The target is a four-helix bundle copper-binding protein from Bacillales: MMFPRVHKIVQECGAMCEHMASHFLCMPDARSRIHQIQLLRDCATICETLSCYIARRSVFAKAAANLCAYICEVCGNECAKFADRESQMCSRMCLKCAQECRTFAA

The starting antibody Fv, numbered sequentially along each chain, is: VH: QVQLVQSGAEVKKPGASVKVSCKASGYTFTDYNINWMRQAPGQGLEWMGWISTYRDVTTYADKFQGRVTFTLDTSISTAYMELSRLRSDDTAVYYCARFDEEYSAALYWGQGTLVTVSS VL: DVVMTQSPLSLPVTLGQPASISCRSSQSLLDSEGNDLLHWYLQKPGQSPQLLIYLASNRFSGVPDRFSGSGSGTDFTLKISRVEAEDVGVYYCMQNAGRTITFGQGTKLEIK

The two are predicted to dock like this:
Amino acid sequence: MMFPRVHKIVQECGAMCEHMASHFLCMPDARSRIHQIQLLRDCATICETLSCYIARRSVFAKAAANLCAYICEVCGNECAKFADRESQMCSRMCLKCAQECRTFAA
Amino acid sequence: QVQLVQSGAEVKKPGASVKVSCKASGYTFTDYNINWMRQAPGQGLEWMGWISTYRDVTTYADKFQGRVTFTLDTSISTAYMELSRLRSDDTAVYYCARFDEEYSAALYWGQGTLVTVSS
Amino acid sequence: DVVMTQSPLSLPVTLGQPASISCRSSQSLLDSEGNDLLHWYLQKPGQSPQLLIYLASNRFSGVPDRFSGSGSGTDFTLKISRVEAEDVGVYYCMQNAGRTITFGQGTKLEIK
Repeated sequence: MMFPRVHKIVQECGAMCEHMASHFLCMPDARSRIHQIQLLRDCATICETLSCYIARRSVFAKAAANLCAYICEVCGNECAKFADRESQMCSRMCLKCAQECRTFAA
Repeated sequence: QVQLVQSGAEVKKPGASVKVSCKASGYTFTDYNINWMRQAPGQGLEWMGWISTYRDVTTYADKFQGRVTFTLDTSISTAYMELSRLRSDDTAVYYCARFDEEYSAALYWGQGTLVTVSS
Repeated sequence: DVVMTQSPLSLPVTLGQPASISCRSSQSLLDSEGNDLLHWYLQKPGQSPQLLIYLASNRFSGVPDRFSGSGSGTDFTLKISRVEAEDVGVYYCMQNAGRTITFGQGTKLEIK
């Protein structure tokens, strides 16, 4: 593989978060999910940024990975509060991504 | 072989608290959330909330917010539900259930714990 | 919270005849993949609830094929093609599409 293992994990997490943010915004209960949606968007953005930094071997990749881990953990914990299948799947993805980012930054 | 075994029946006075245990076996406890339901005599099922066994994150139904607490002891694969300031209308059978992502549903249920609140 | 409304609440049925139970939700239960997050449970007398149908139409393992689920969005139906004595109990629909989980009121099925 041309890139570290975390690169694929971060891309997948970012895509899931972006998808879920868009989906929940259109749901009838969107107002009960505003905090979740905001975190999903933040998580998607930092994951995309980290993906780019890993690919270009940026001197900032490890610092971005630390932030990505933190945001993914907060987002994952928020998603875990919602009973629906998709929130639970997203929570597990975000928390896995957070762990992999911490390993990368170490 | 998945099994959820709950603690025995309890009789409590109004104003007291009760703590029901739910011991899981036959699977990796931290892979699945635990839901709590109750059923008053002759009544339907009522969801009280759930706890993520992975991150110790809880969600409570609005009706029970402020009176119910879910906790875990992952070293013995056990979930707990504590309900405080008991009233006579809290008399019910309390169930724990494992939520399975594959089915998007609570698949395995404990046997139930009768809590009777009477003066 | 998503309100789940079942009808009828009491369902006496002659042995061998069909039975039908309706469940309506206050909002769509569809997820982003097109799955309806609606499930059916049976609670036989003296027992814990058991899963019959998941995601609106899928029979759980071991559930007889006389049970079928249908519907989408807000309107769902559980059908029993030929009621047997062992089908006696209370049937519940349950949703987990929202932030919380809610059940219908229950439908008590009895043999006439």

All structures and changes in binding described here are computed predictions, not measurements.

Introducing light-chain L30G and G98D leaves predicted affinity essentially unchanged. Position 30 only grazes target Met27, as either leucine or glycine. Asp98 makes backbone hydrogen bonds with target Ala83 and Asp84 but brings its negative charge near target Asp29, so gain and penalty may cancel. The starting design remains the incumbent, the best so far and the base for the next mutations.

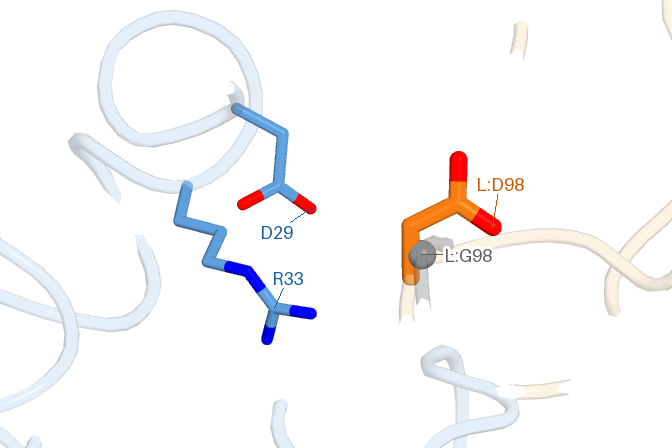
Light-chain G98D near target Asp29 and Arg33, with the old side chain gray, the new one orange and target residues blue. These views use one predicted model apiece and draw its polar contacts as dashes; the text counts only contacts that most of the models share.

The pair of light-chain mutations D31Q and A97H is predicted to destabilize the complex greatly and is discarded. Asp31 lies against target Glu86 despite their like charges, while Ala97 skims target Asp29, Arg33 and Asp84. The variant cannot be placed reliably on the target, so its contacts offer no explanation.

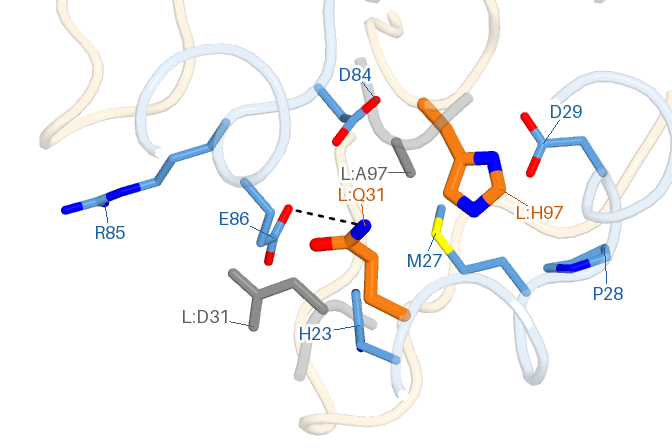
Light-chain D31Q and A97H with target Asp29, Asp84 and Glu86.

Against the target, the heavy-chain F99W variant is predicted to perform far better than the incumbent and replaces it. Phe99 makes no consistent contact, and tryptophan only just reaches target Ala83. Elsewhere, heavy-chain Tyr54 gains contacts with target Ser91 and Arg92, and heavy-chain Glu101 meets target Gln88. The larger ring may act indirectly, by settling the surrounding loops.

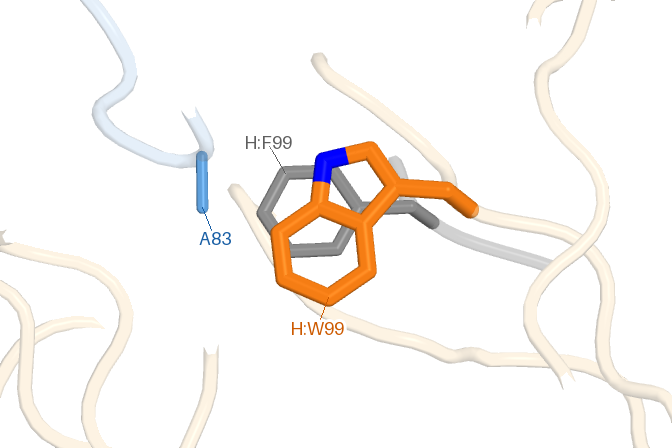
Heavy-chain F99W beside target Ala83.

Engineered into the incumbent, light-chain S32R and R99S sharply loosen predicted binding and are dropped. Ser32 hydrogen-bonds to target His19 and Glu86; arginine keeps the first partner but loses the second. Serine at 99 still touches target Phe82 but trades a backbone bond with target Ala83 for one with Asp29. Either loss could contribute.

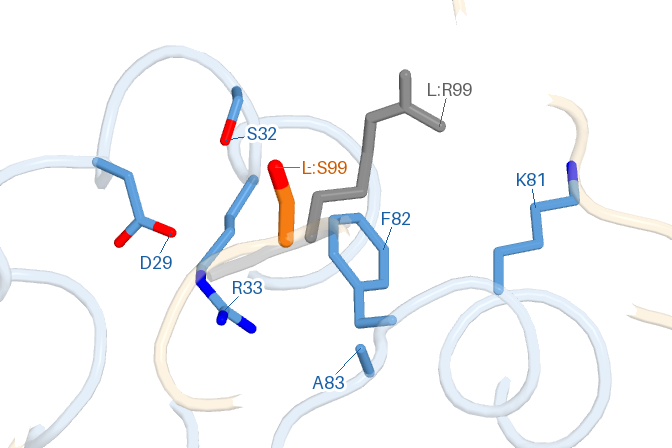
Light-chain R99S among target Asp29, Phe82 and Ala83.

Under heavy-chain V57W, modelled binding is much worse, so valine stays. Val57 rests against target Asn77 and Lys81. Tryptophan hydrogen-bonds to Asn77 and touches Ala80 instead of Lys81, but heavy-chain Trp50 loses target Phe82 and light-chain Leu37 loses target Asp84. Bulk against this helix probably displaces other parts of the interface.

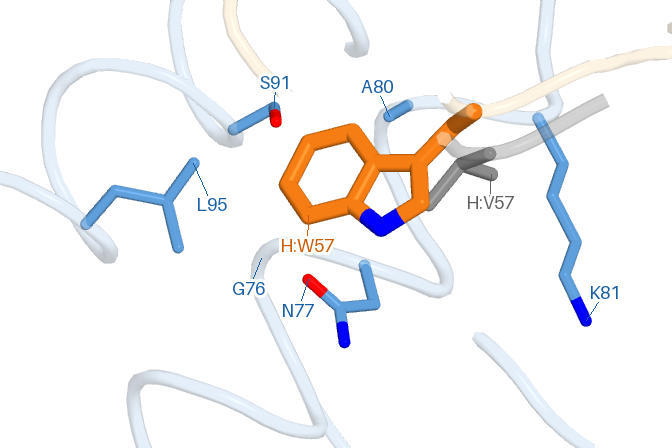
Heavy-chain V57W with target Asn77, Ala80 and Lys81.

With heavy-chain N33R, the binder is expected to hold the target about as firmly, and the incumbent stands. Asparagine's hydrogen bond to target Gln88 gives way to arginine packing against Ala80 and Gln88. That glutamine gains a bond from heavy-chain Trp99 but loses contact with heavy-chain Glu101, suggesting an even exchange.

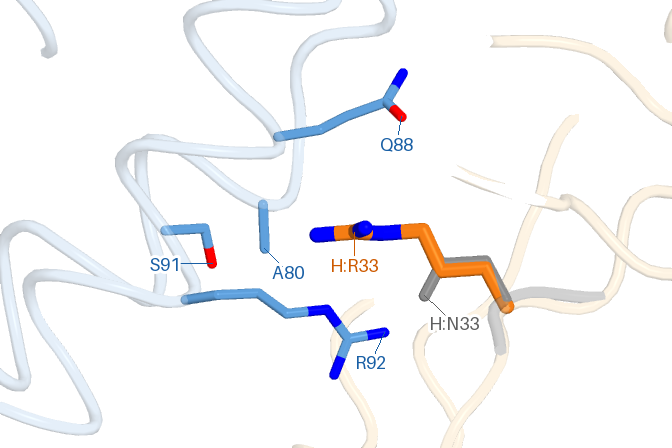
Heavy-chain N33R near target Ala80 and Gln88.

Introducing heavy-chain R55S and T58R makes little difference to predicted affinity, and neither is kept. Serine gives up Arg55's salt bridge to target Glu73, its hydrogen bond to Asn77 and most of its contact with Leu95, while the new Arg58 finds no lasting partner. The salt bridge may be worth little, as is common where water competes for both charges.

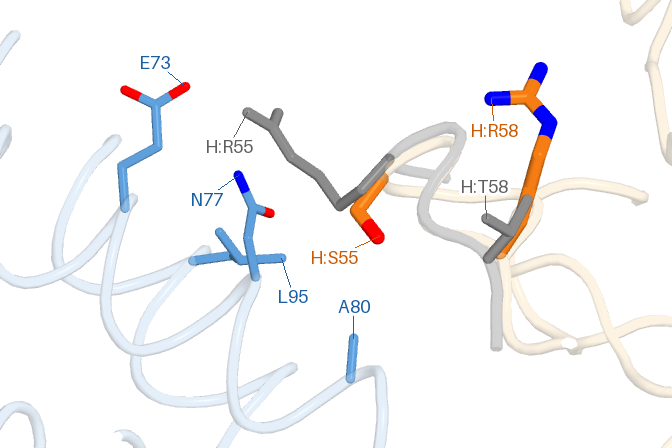
Heavy-chain R55S and T58R with target Glu73, Asn77 and Leu95.

The computed outcome of heavy-chain R55Y and T59Y is a strongly destabilized complex, and the pair is rejected. It removes both the charge paired with target Glu73 and the threonine that bonds to the backbone of target Lys81. No dependable bound structure emerges, so crowding by the two rings is only a conjecture.

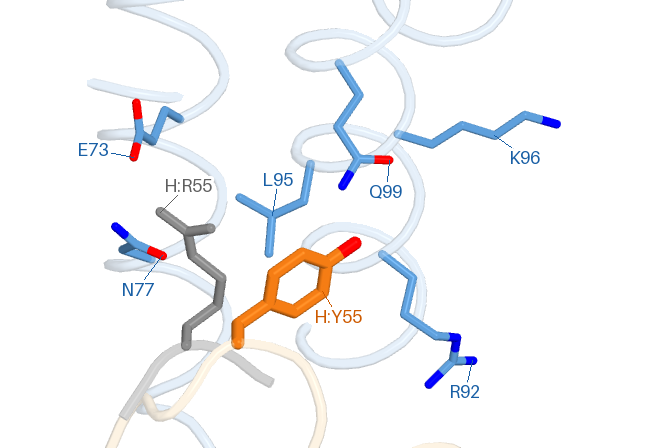
Heavy-chain R55Y near target Glu73, Asn77 and Leu95.

The variant carrying light-chain L37Y and I101F is predicted to bind far worse than the incumbent and is set aside. Leu37 lies against target Asp84 and Arg85, and Ile101 against target Ala83. The variant's position on the target is uncertain, but these aliphatic contacts may leave too little room for aromatic rings.

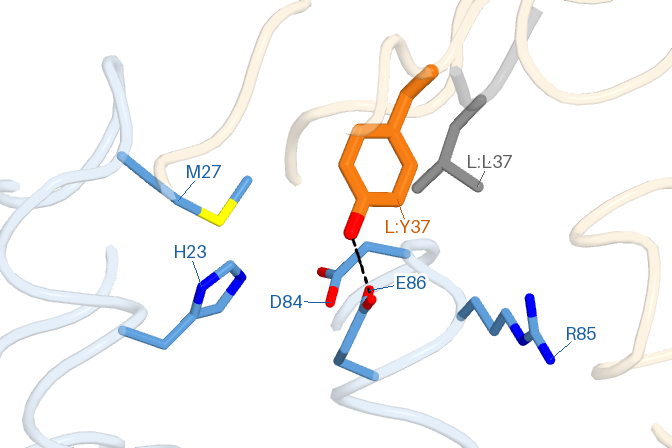
Light-chain L37Y beside target Asp84, Arg85 and Glu86.

Built into the incumbent, heavy-chain R55G and light-chain L37V loosen predicted binding, and neither is retained. Glycine loses the contacts with target Glu73, Asn77 and Leu95, while valine keeps target Arg85 but no longer reaches Asp84. Since an earlier design tolerates serine at 55, glycine's flexibility or the shortened light-chain contact is a likelier cause than the missing salt bridge.

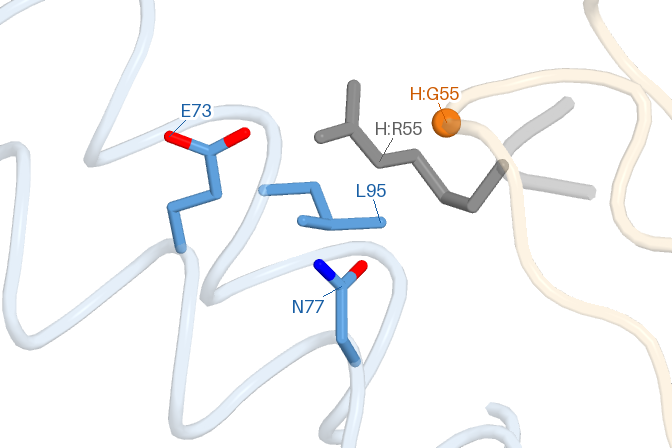
Heavy-chain R55G with target Glu73, Asn77 and Leu95.

Under heavy-chain L107A and light-chain T100I, computed binding is practically unaffected, and the incumbent stays. Before and after, position 107 has no persistent target contact and position 100 merely brushes target Ala83. Both side chains appear peripheral to binding.

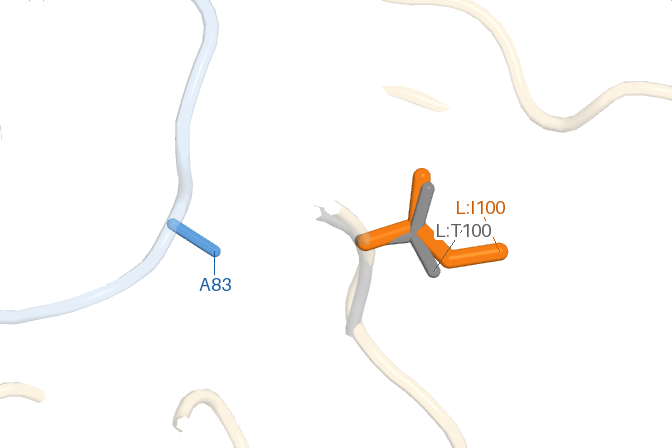
Light-chain T100I near target Ala83.

With heavy-chain W50Q and E101F, the binder is predicted to hold the target more firmly, and this design becomes the incumbent. Trp50 touches target Phe82, Ala83 and Gln88, of which glutamine keeps only Ala83. Position 101 moves from target Gln88 to Arg85 and Met89, and light-chain Asp31 gains a salt bridge to that arginine. A phenyl ring suits methionine and the long arginine side chain, although neither mutation is tested alone.

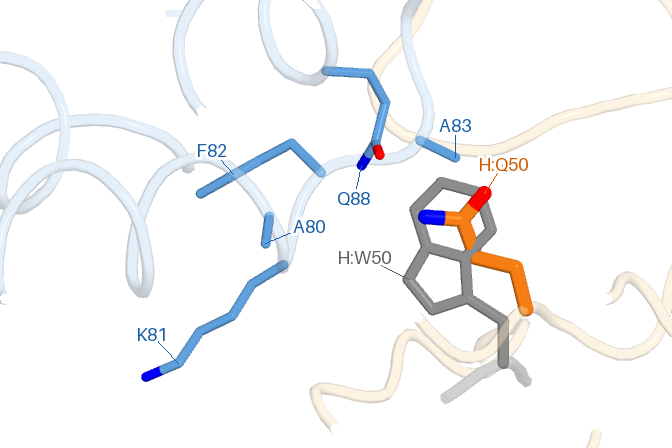
Heavy-chain W50Q among target Phe82, Ala83 and Gln88.

Introducing heavy-chain R55L and T59D leaves expected affinity about the same, so the pair is not adopted. Leucine retains target Leu95 while shedding both the attraction to target Glu73 and a possible repulsion from target Arg102. Aspartate still touches target Lys81 and bonds to the backbone of Ala83 in place of Ala80 and Lys81. A small polar residue seems sufficient at 59.

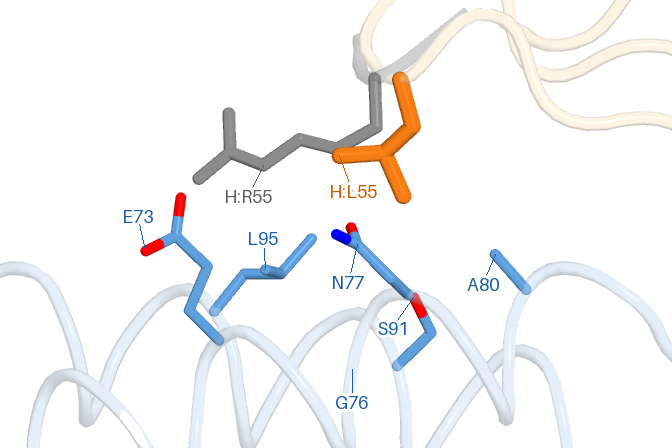
Heavy-chain R55L with target Glu73, Asn77 and Leu95.

The modelled outcome of heavy-chain N33R with light-chain A97S is a more stable complex, and both are carried forward. Where asparagine bonds to target Gln88, arginine packs against it and bonds to the backbone of target Ala80 and Phe82. Carbonyls exposed at a helix end are natural partners for its positive charge. Light-chain position 97 goes from glancing contacts to a backbone hydrogen bond with target Arg33. Because N33R alone is neutral earlier, the gain may come from the serine, the intervening heavy-chain mutations giving arginine a better setting, or both.

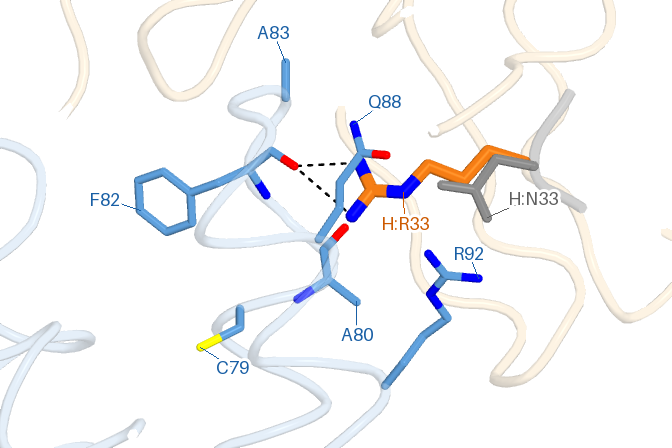
Heavy-chain N33R among target Ala80, Phe82 and Gln88.

Against the target, the heavy-chain Y54N variant is predicted to perform on par with the incumbent, which is retained. Tyr54 hydrogen-bonds to target Ser91 and lies against Arg92 and Leu95, whereas asparagine keeps no regular contact. Nothing visible offsets the loss, so these interactions may contribute less than their appearance suggests.

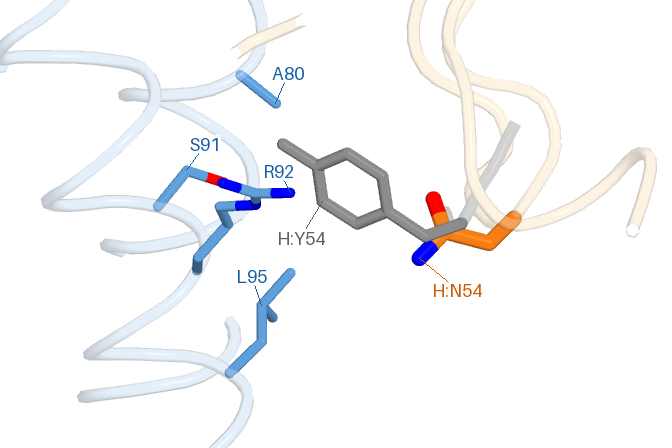
Heavy-chain Y54N near target Ser91, Arg92 and Leu95.

Engineered into the incumbent, heavy-chain R33T and light-chain S97P severely loosen predicted binding and are discarded. No trustworthy bound arrangement is found. Threonine is probably too short to reproduce arginine's bonds to target Ala80 and Phe82, and proline may distort the backbone that meets target Arg33, but their effects cannot be separated.

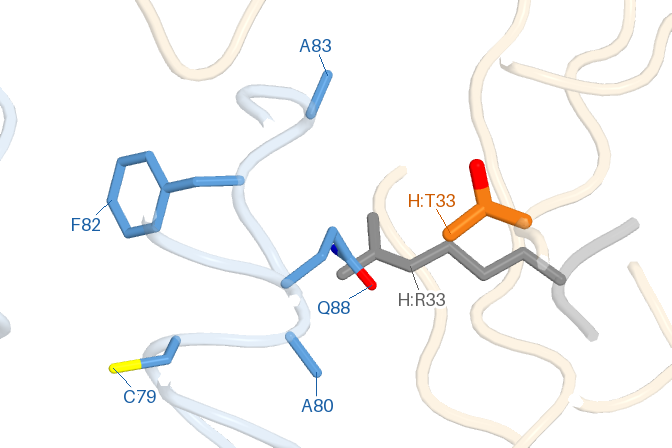
Heavy-chain R33T with target Ala80, Phe82 and Gln88.

The best design, predicted to bind far better than the start, carries heavy-chain N33R, W50Q, F99W and E101F with light-chain A97S: VH: QVQLVQSGAEVKKPGASVKVSCKASGYTFTDYRINWMRQAPGQGLEWMGQISTYRDVTTYADKFQGRVTFTLDTSISTAYMELSRLRSDDTAVYYCARWDFEYSAALYWGQGTLVTVSS VL: DVVMTQSPLSLPVTLGQPASISCRSSQSLLDSEGNDLLHWYLQKPGQSPQLLIYLASNRFSGVPDRFSGSGSGTDFTLKISRVEAEDVGVYYCMQNSGRTITFGQGTKLEIK

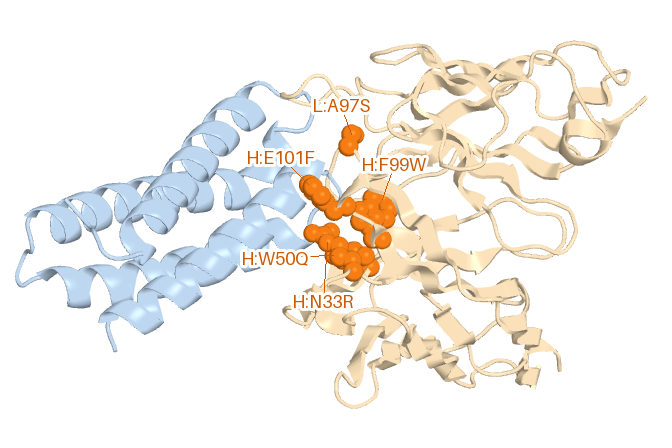
The final complex, with the target pale blue, the binder pale orange and side chains that differ from the start as orange spheres.

The predictions favor a binder that surrounds target Ala80 through Met89, offering hydrogen bonds to the exposed backbone and packing against the flanking helices. In the heavy chain, tryptophan at 99 has the clearest support. Gln50 with Phe101 is favored as a pair, as is heavy-chain Arg33 with light-chain Ser97. Compact residues are preferred at heavy-chain 57 and 59, nonpolar and polar respectively. In the light chain, the predictions favor keeping Ser32 for target His19 and Glu86, and aliphatic Leu37 and Ile101 for target Ala83 through Arg85. Heavy-chain Tyr54 and Arg55 appear more replaceable.

The predictions mainly disfavor added bulk: tryptophan at heavy-chain 57 and, on the evidence of paired mutations only, tyrosines at heavy-chain 55 and 59 or larger residues at light-chain 31, 32, 37, 97 and 101. Designs with glycine at heavy-chain 55 or proline at light-chain 97 also fare poorly, which suggests preserving the shape of these loops.